The target was an acyl-CoA thioesterase from Pinibacter.

Target sequence, possibly a single domain of the protein: MQEPVGDVYAHTIAVEANDIDELGHVNNIVYVRWVQEAAAAHWNYLADEETKRENAWVVVRHEIDYLSPALISDDVVAKTWVGESGGAKSVRYVDVCSATGKIFAKAKTTWCLLSAQNMRPKRIDEKMLAVLFKK

Starting nanobody, numbered sequentially along the chain: QVQLQESGGGLVQPGGSLRLSCAASGRISSGPLMSWFRQAPGKEREFVAVAGTPGGRSFYADSVQGRFTVSRDDAKNTVYLQMNSLKPEDTAVYYCAIEVGLTPRRSETYWGQGTQVTVSA

Predicted complex (target, then binder):
Amino acid sequence: MQEPVGDVYAHTIAVEANDIDELGHVNNIVYVRWVQEAAAAHWNYLADEETKRENAWVVVRHEIDYLSPALISDDVVAKTWVGESGGAKSVRYVDVCSATGKIFAKAKTTWCLLSAQNMRPKRIDEKMLAVLFKK
Amino acid sequence: QVQLQESGGGLVQPGGSLRLSCAASGRISSGPLMSWFRQAPGKEREFVAVAGTPGGRSFYADSVQGRFTVSRDDAKNTVYLQMNSLKPEDTAVYYCAIEVGLTPRRSETYWGQGTQVTVSA
Repeated sequence: MQEPVGDVYAHTIAVEANDIDELGHVNNIVYVRWVQEAAAAHWNYLADEETKRENAWVVVRHEIDYLSPALISDDVVAKTWVGESGGAKSVRYVDVCSATGKIFAKAKTTWCLLSAQNMRPKRIDEKMLAVLFKK
Repeated sequence: QVQLQESGGGLVQPGGSLRLSCAASGRISSGPLMSWFRQAPGKEREFVAVAGTPGGRSFYADSVQGRFTVSRDDAKNTVYLQMNSLKPEDTAVYYCAIEVGLTPRRSETYWGQGTQVTVSA
């Protein structure tokens, strides 16, 4: 069974010295930051200024598989796309890769849509679906 | 269906500068990677730079770090390469490339036809 998926957005990521743990690898906590940065970059690409002012997103769940360690020398790209969306929730996938396609981590993040005016959960309506799955 | 048009190549003396442009036309899905490669005679095509996305970082091959600057204009689907302090070793055909994700595990890379850069006295 295939679920609807959005277009893939690629976001380039800087590996910083402070991201590196005592083993010489990118700390596992850093991947969470990168996942959220990629999501924000994609949202900023998809939404106009009015949509950004009216809406906020909060994370309710991260699921991350760590497959291969990234190093300070790696050129890192996060490739992200929106998956199943309904109710107030939208699932987002992020693959954290090298520029040559080696996969470091795979993430599935559940986001909840809020009204920026009252910070309460808000239904993802057809207008928001059009933004998330922009054609 | 994506077509790439490169410009800006030419002959320049060592220490000189050139600015390459590559405009993409056709149907481009969201979030493409925009990059430059080059190929010297008798050599394999090699990576030069990837233009950073908004809020992201550009990447450079070690051989060009500090001398070349890559940038992109997403509104025009155009990628640029500013090449300063050019050396004879930079002589090559320069190709722009645009990678678009078609599905989460499948991508397509489109290549320009290349523009010649020659650095000689």

All structures and outcomes here were computed predictions, and none came from a laboratory measurement.

The first candidate carried p.Thr53Trp in CDR2, and its predicted binding moved downward. In the parent sequence, binder Thr53 lay against target His11 and hydrogen-bonded with both His11 and Thr12. The variant could not be placed reliably, but tryptophan lacks the hydroxyl and was probably too large to sit so near the target strand.

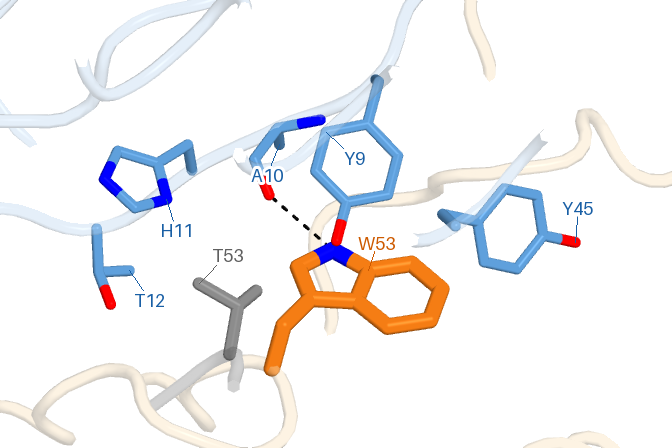
Binder p.Thr53Trp is shown with the old side chain in gray, the new one in orange, and target residues including His11 and Thr12 in blue. Dashes in these pictures mark polar contacts in a single prediction; a bond that most other predictions lack is treated as absent in the text.

Per the model, binding after p.Ser30Phe fell relative to the parent sequence. Binder Ser30, in CDR1, had hydrogen-bonded to the backbone of target Val8 and rested against Tyr45. Phenylalanine cannot make that side-chain bond, and its ring may have crowded the site, although its position remained uncertain.

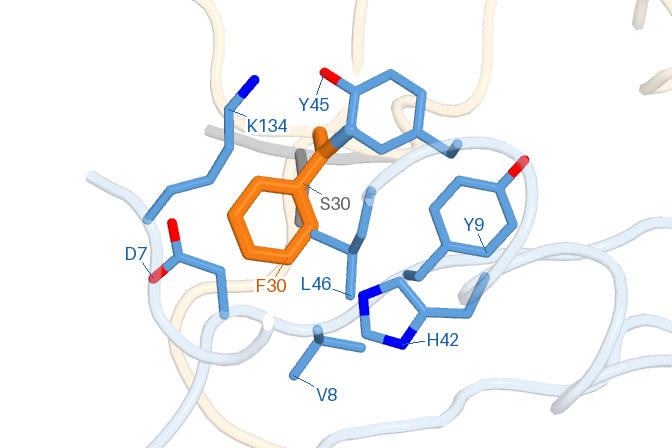
Binder p.Ser30Phe is shown near target Asp7, Val8, Tyr9 and Tyr45.

The p.Gly31Asp variant was predicted to bind far more weakly than the parent sequence. Binder Gly31 had joined CDR1 to target Ala10 through a backbone-to-backbone hydrogen bond. No dependable bound structure emerged with aspartate. Such a close approach between main chains plausibly left little room for a side chain, especially a charged one that would have to shed water.

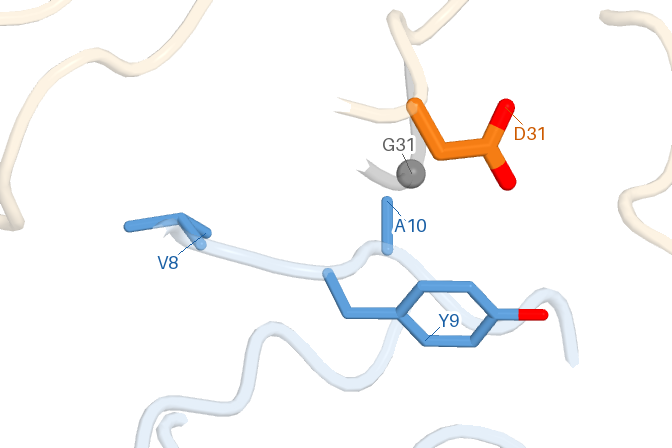
Binder p.Gly31Asp appears beside target Val8, Tyr9 and Ala10.

In the binder, p.Thr53Tyr was expected to lower affinity sharply. The threonine's bonds to target His11 and Thr12 gave way to an uncertain arrangement. Tyrosine retains a hydroxyl but holds it much farther from the backbone, so this result and the tryptophan one together suggested a site unsuited to large aromatic rings.

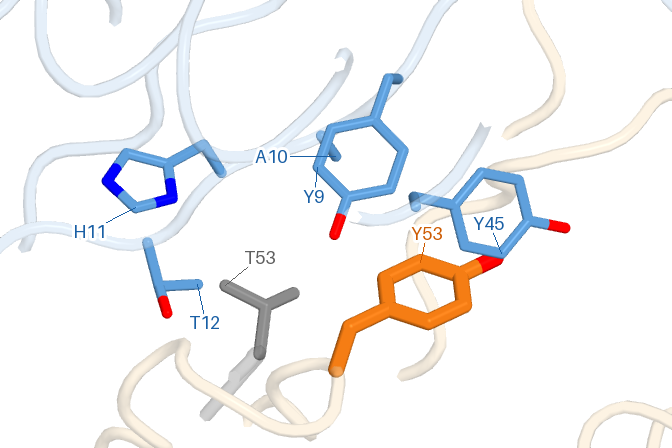
Binder p.Thr53Tyr is drawn with target Tyr9, Ala10, His11 and Thr12.

The pair p.Gly31Phe/p.Phe59Arg left the modelled hold on the target looser. It added a ring where binder Gly31 had bonded to target Ala10, and a flexible, charged chain where Phe59 of CDR2 had covered target Thr12, Asp75 and Val76. Arginine could in principle pair with that aspartate, but the complex was too uncertain to show it. Neither mutation could be blamed individually.

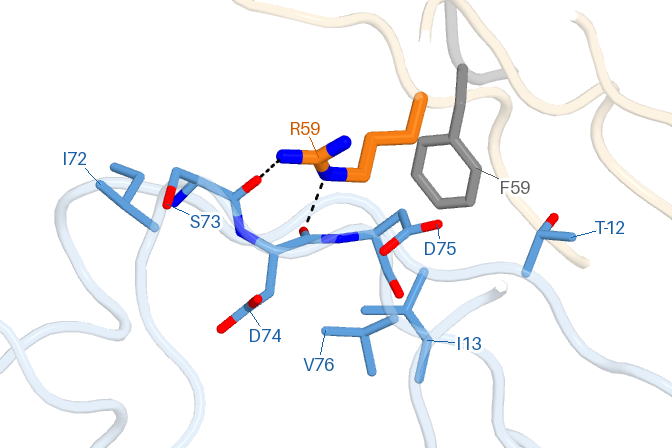
Binder p.Phe59Arg is shown with target Thr12, Asp75 and Val76.

In predicted binding, the p.Leu33Phe candidate was severely impaired. Binder Leu33, in CDR1, had nestled against target Ala10 and Val77, a small hydrophobic patch on the strands. Phenylalanine kept the nonpolar character yet yielded no trustworthy placement, which suggested that the shape of leucine mattered as well as its hydrophobicity.

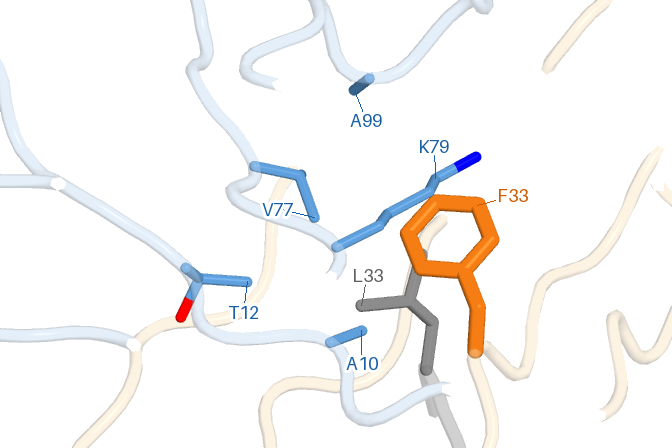
Binder p.Leu33Phe appears with target Ala10, Val77 and Lys79.

For p.Ser30Thr/p.Pro104Ala, the direction of computed binding was downward. Binder Ser30 had engaged target Val8 and Tyr45, while Pro104 in CDR3 had leaned on target Val5 and Trp81. The new contacts could not be established. Threonine's extra methyl group may have been awkward, or alanine may have given up useful surface and rigidity, but the candidate did not separate these possibilities.

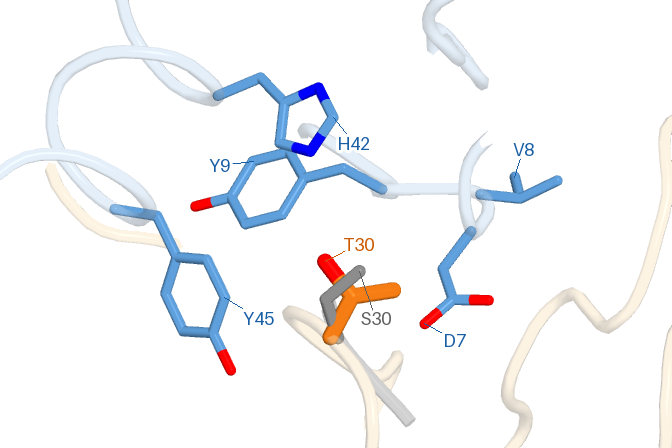
Binder p.Ser30Thr is drawn near target Asp7, Val8 and Tyr45.

According to the model, p.Pro104Glu moved binding below that of the parent sequence. The binder's proline ring had offered a compact nonpolar face to target Val5 and Trp81. Glutamate is charged and flexible, so it was probably a poorer partner for them, though no reliable structure was available to confirm this.

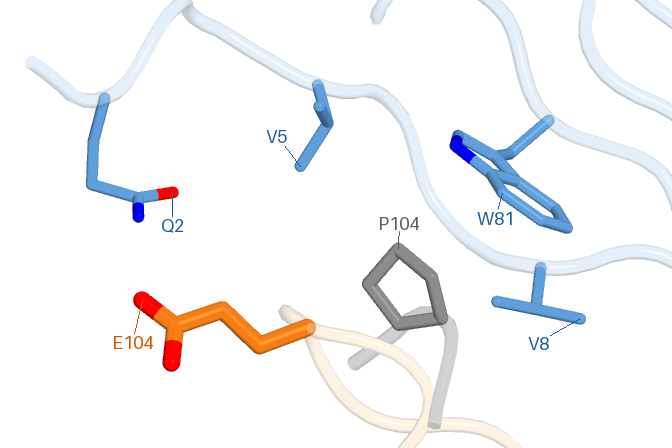
Binder p.Pro104Glu is laid onto the earlier design's pose, with target Val5, Val8 and Trp81.

Against the parent sequence, the p.Gly55His/p.Phe59Trp variant was predicted to bind more weakly. Binder Gly55 had only grazed target His11, whereas Phe59 had lain across target Thr12, Asp75 and Val76. The variant's binding geometry was unresolved. Losing glycine's backbone freedom could have strained CDR2, or the larger indole could have fitted poorly, and neither was tested alone.

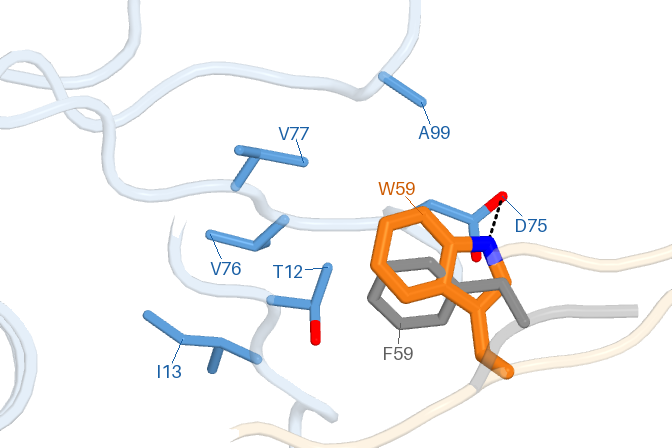
Binder p.Phe59Trp is shown beside target Thr12, Ile13, Asp75 and Val76.

The mutation p.Leu33Pro was expected to reduce affinity greatly. Proline could hardly reproduce the reach of binder Leu33 toward target Ala10 and Val77, and it also constrains the backbone and removes an amide hydrogen. Either effect might explain why no convincing complex emerged. The starting nanobody remained the parent sequence.

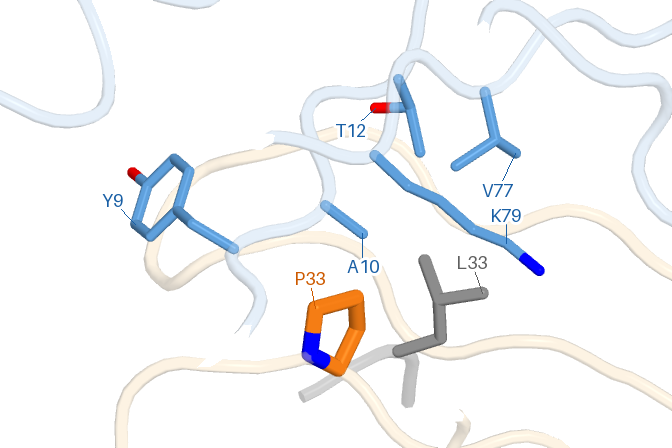
Binder p.Leu33Pro appears near target Ala10, Thr12 and Val77.

In CDR3, p.Thr103Ser left the predicted hold on the target tighter. Binder residue 103 only brushed target Val8 before and after, and the differences lay elsewhere. Binder Gly101 gained a backbone-to-backbone hydrogen bond with target Val8, perhaps because removing the branch at 103 let the loop settle. Meanwhile, binder Thr53 lost its packing against target His11 and its bonds with Thr12, and binder Arg27 came near the similarly charged target Lys135. Despite those apparent costs, this candidate became the parent sequence.

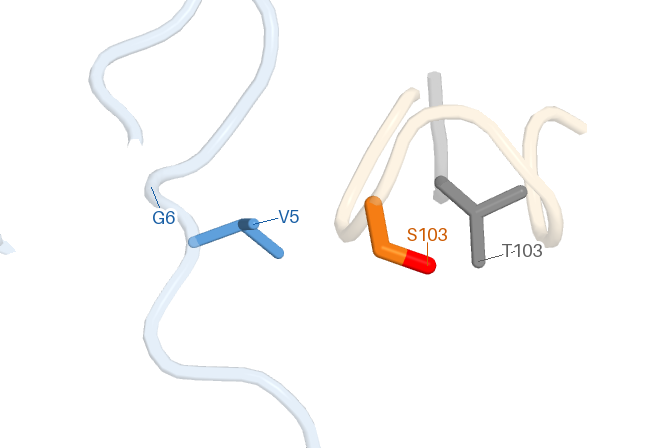
Binder p.Thr103Ser is drawn with target Val5 and Gly6.

In modelled binding, the p.Ser30Gly/p.Arg106Leu variant was essentially unchanged. Binder Ser30 had met target Tyr45 through packing and a backbone hydrogen bond, whereas glycine merely skimmed target Asp7, Val8, Tyr9 and Tyr45. Binder residue 106 had no lasting contact in either form. The bond from binder Gly101 to target Val8 disappeared, but binder Arg57 gained a salt bridge with target Glu16, and binder Arg27 no longer approached target Lys135. Gains and losses may have cancelled, and the pair was not kept.

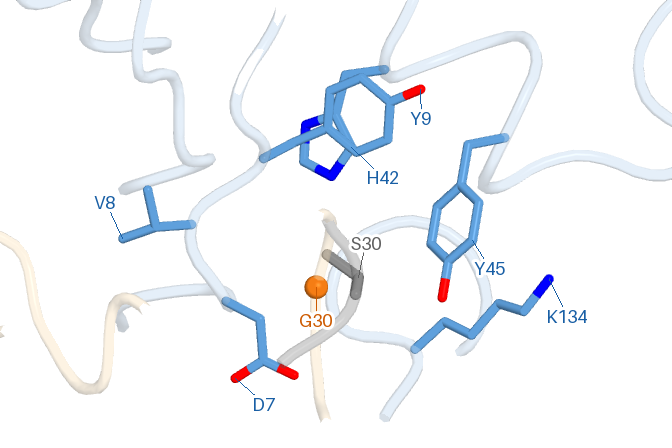
Binder p.Ser30Gly is shown among target Asp7, Val8, Tyr9 and Tyr45.

For p.Arg57Lys in CDR2, predicted binding showed no clear shift. Lysine preserved the positive charge, the backbone hydrogen bond to target Thr12 and the contact with Ala14, and it added a main-chain pairing with Thr12. Binder Thr53 traded its hydrogen bond to target His11 for one to the Ala10 backbone. These adjustments brought no evident net benefit, so the parent sequence stood.

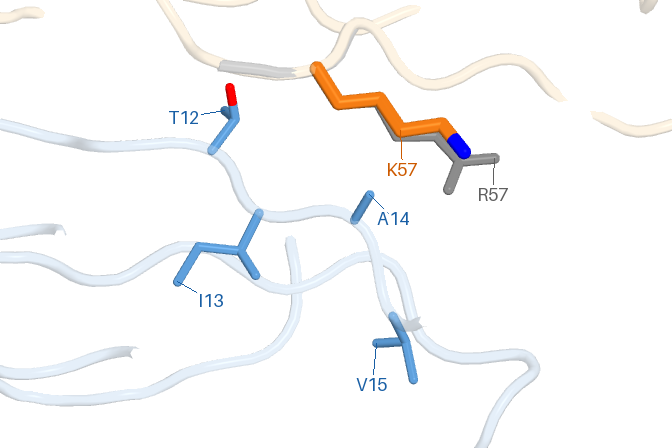
Binder p.Arg57Lys appears with target Thr12, Ile13 and Ala14.

Per the model, binding after p.Gly31Thr moved downward. The binder's new threonine rested against target Tyr9, but its backbone bond with Ala10 was gone. Binder Thr53 also shifted, losing its bond to target His11 while gaining contacts with Ala10 and the Thr12 backbone. A side chain at position 31 seemed to disturb the close fit of CDR1 more than the added contacts could repay.

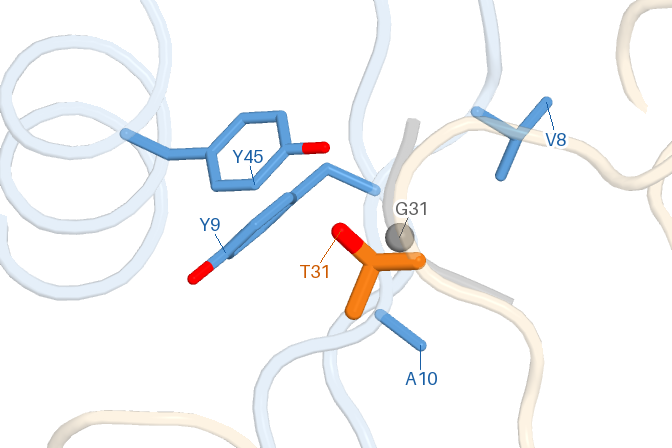
Binder p.Gly31Thr is drawn beside target Tyr9, Ala10 and Tyr45.

The p.Arg57Lys/p.Val100Asn variant was predicted to bind more tightly than the parent sequence. Binder Lys57 again added a main-chain pairing with target Thr12, while residue 100 in CDR3 made no persistent contact as valine or asparagine. Binder Ser30 gained backbone and side-chain hydrogen bonds to target Asp7, and binder Thr53 lost its bond to target His11. Since the lysine alone had been neutral, the gain pointed to Asn100, acting by itself or with Lys57, presumably through loop shape. Both mutations were carried forward.

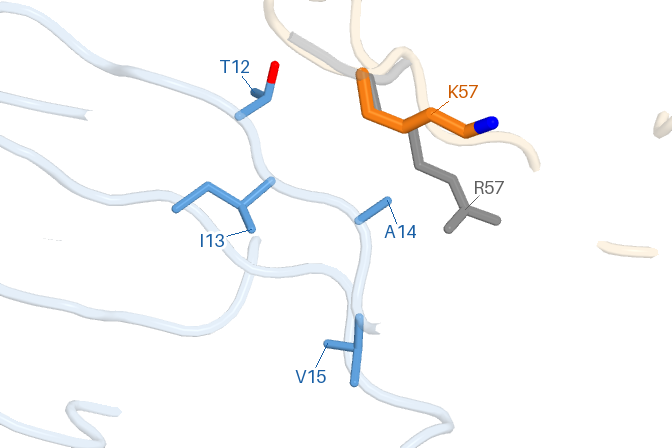
Binder p.Arg57Lys is shown alongside target Thr12, Ile13, Ala14 and Val15.

In the binder, p.Gly31Val was expected to lower affinity. Valine kept the backbone bond with target Ala10 and added packing against Tyr9 and Tyr45. However, binder Ser30 lost its bonds to target Asp7, and binder Thr53 moved from target Tyr9 toward Ala10 and Thr12, while binder Pro104 picked up target Val8. Loss of the Ala10 bond therefore could not explain every result at position 31. More likely, added bulk there displaced neighbouring contacts.

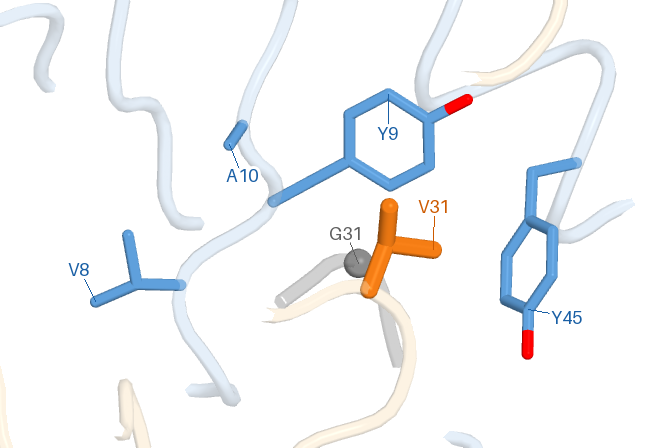
Binder p.Gly31Val appears near target Val8, Tyr9, Ala10 and Tyr45.

The CDR2 mutation p.Ser58Asn left the computed hold on the target tighter. Neither serine nor asparagine touched the target consistently. Next door, binder Lys57 gained packing against target Ile13, and farther away binder Pro104 exchanged target Val5 for Val8. A small reseating of the binder was plausible, but the contacts did not establish a cause. This candidate became the parent sequence.

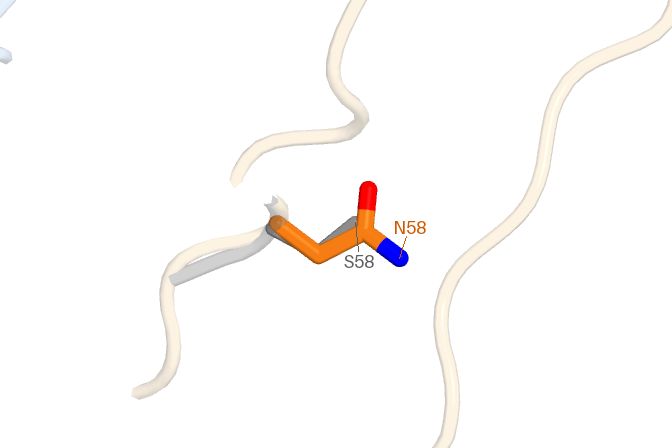
Binder p.Ser58Asn is shown with no target residue close enough to be drawn.

In predicted binding, the reversion p.Lys57Arg was about level with the parent sequence. Arginine kept the backbone bonds with target Thr12 and the packing against Ile13 and Ala14, and added a salt bridge with Glu16. Binder Pro104 also regained target Val5. Salt bridges often barely repay the cost of shedding water, which may explain the lack of benefit. Lysine was retained.

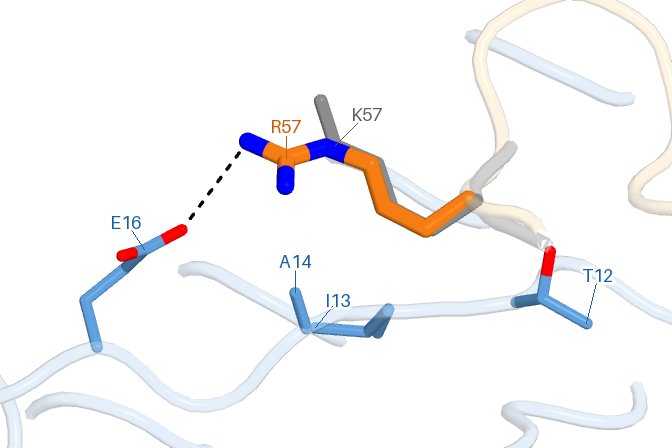
Binder p.Lys57Arg is drawn with target Thr12, Ile13, Ala14 and Glu16.

The best design overall carried p.Arg57Lys/p.Ser58Asn/p.Val100Asn/p.Thr103Ser. It was predicted to bind far better than the starting nanobody, with moderate confidence in the modelled interface.

Final sequence: QVQLQESGGGLVQPGGSLRLSCAASGRISSGPLMSWFRQAPGKEREFVAVAGTPGGKNFYADSVQGRFTVSRDDAKNTVYLQMNSLKPEDTAVYYCAIENGLSPRRSETYWGQGTQVTVSA

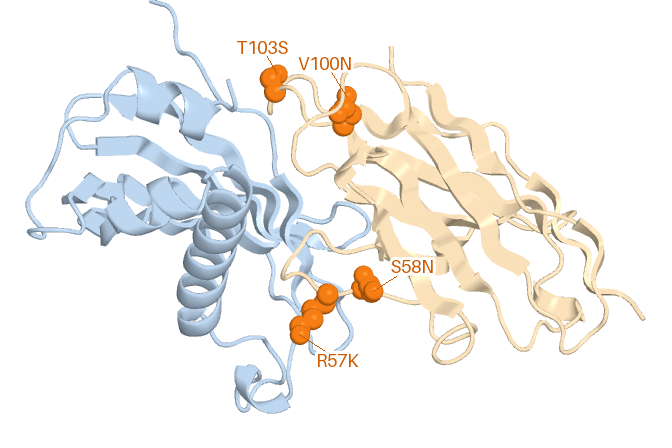
The whole final complex is shown with the target in pale blue, the binder in pale orange and the side chains that differ from the start as orange spheres.

The predictions favored a binder whose main chain lay close along the target from Asp7 to Ala14. Binder Gly101, Gly31 and Lys57 paired their backbones with target Val8, Ala10 and Thr12, respectively. Position 31 did best as glycine, while position 57 accepted either lysine or arginine. Small hydroxyl-bearing residues suited the sites alongside, with binder Ser30 at target Asp7 and Tyr45, and binder Thr53 at target Tyr9 and Ala10.

Around those backbone bonds, the favored design kept its original nonpolar side chains: Leu33 against target Ala10 and Val77, Phe59 across target Thr12, Ile13, Asp75 and Val76, and Pro104 against target Val8 and Trp81. The case for binder Phe59 was less direct, since it was only changed in pairs. The salt bridge from binder Glu99 to target Lys79 was present in both the starting and final designs, but was never tested by mutation.

The predictions argued against large aromatic residues at binder positions 30 and 53, an added side chain at 31, phenylalanine or proline at 33, and a negative charge at 104. They favored preserving the close contacts and placing small polar residues at the margins of the interface, as with Asn58, Ser103 and, in the company of Lys57, Asn100.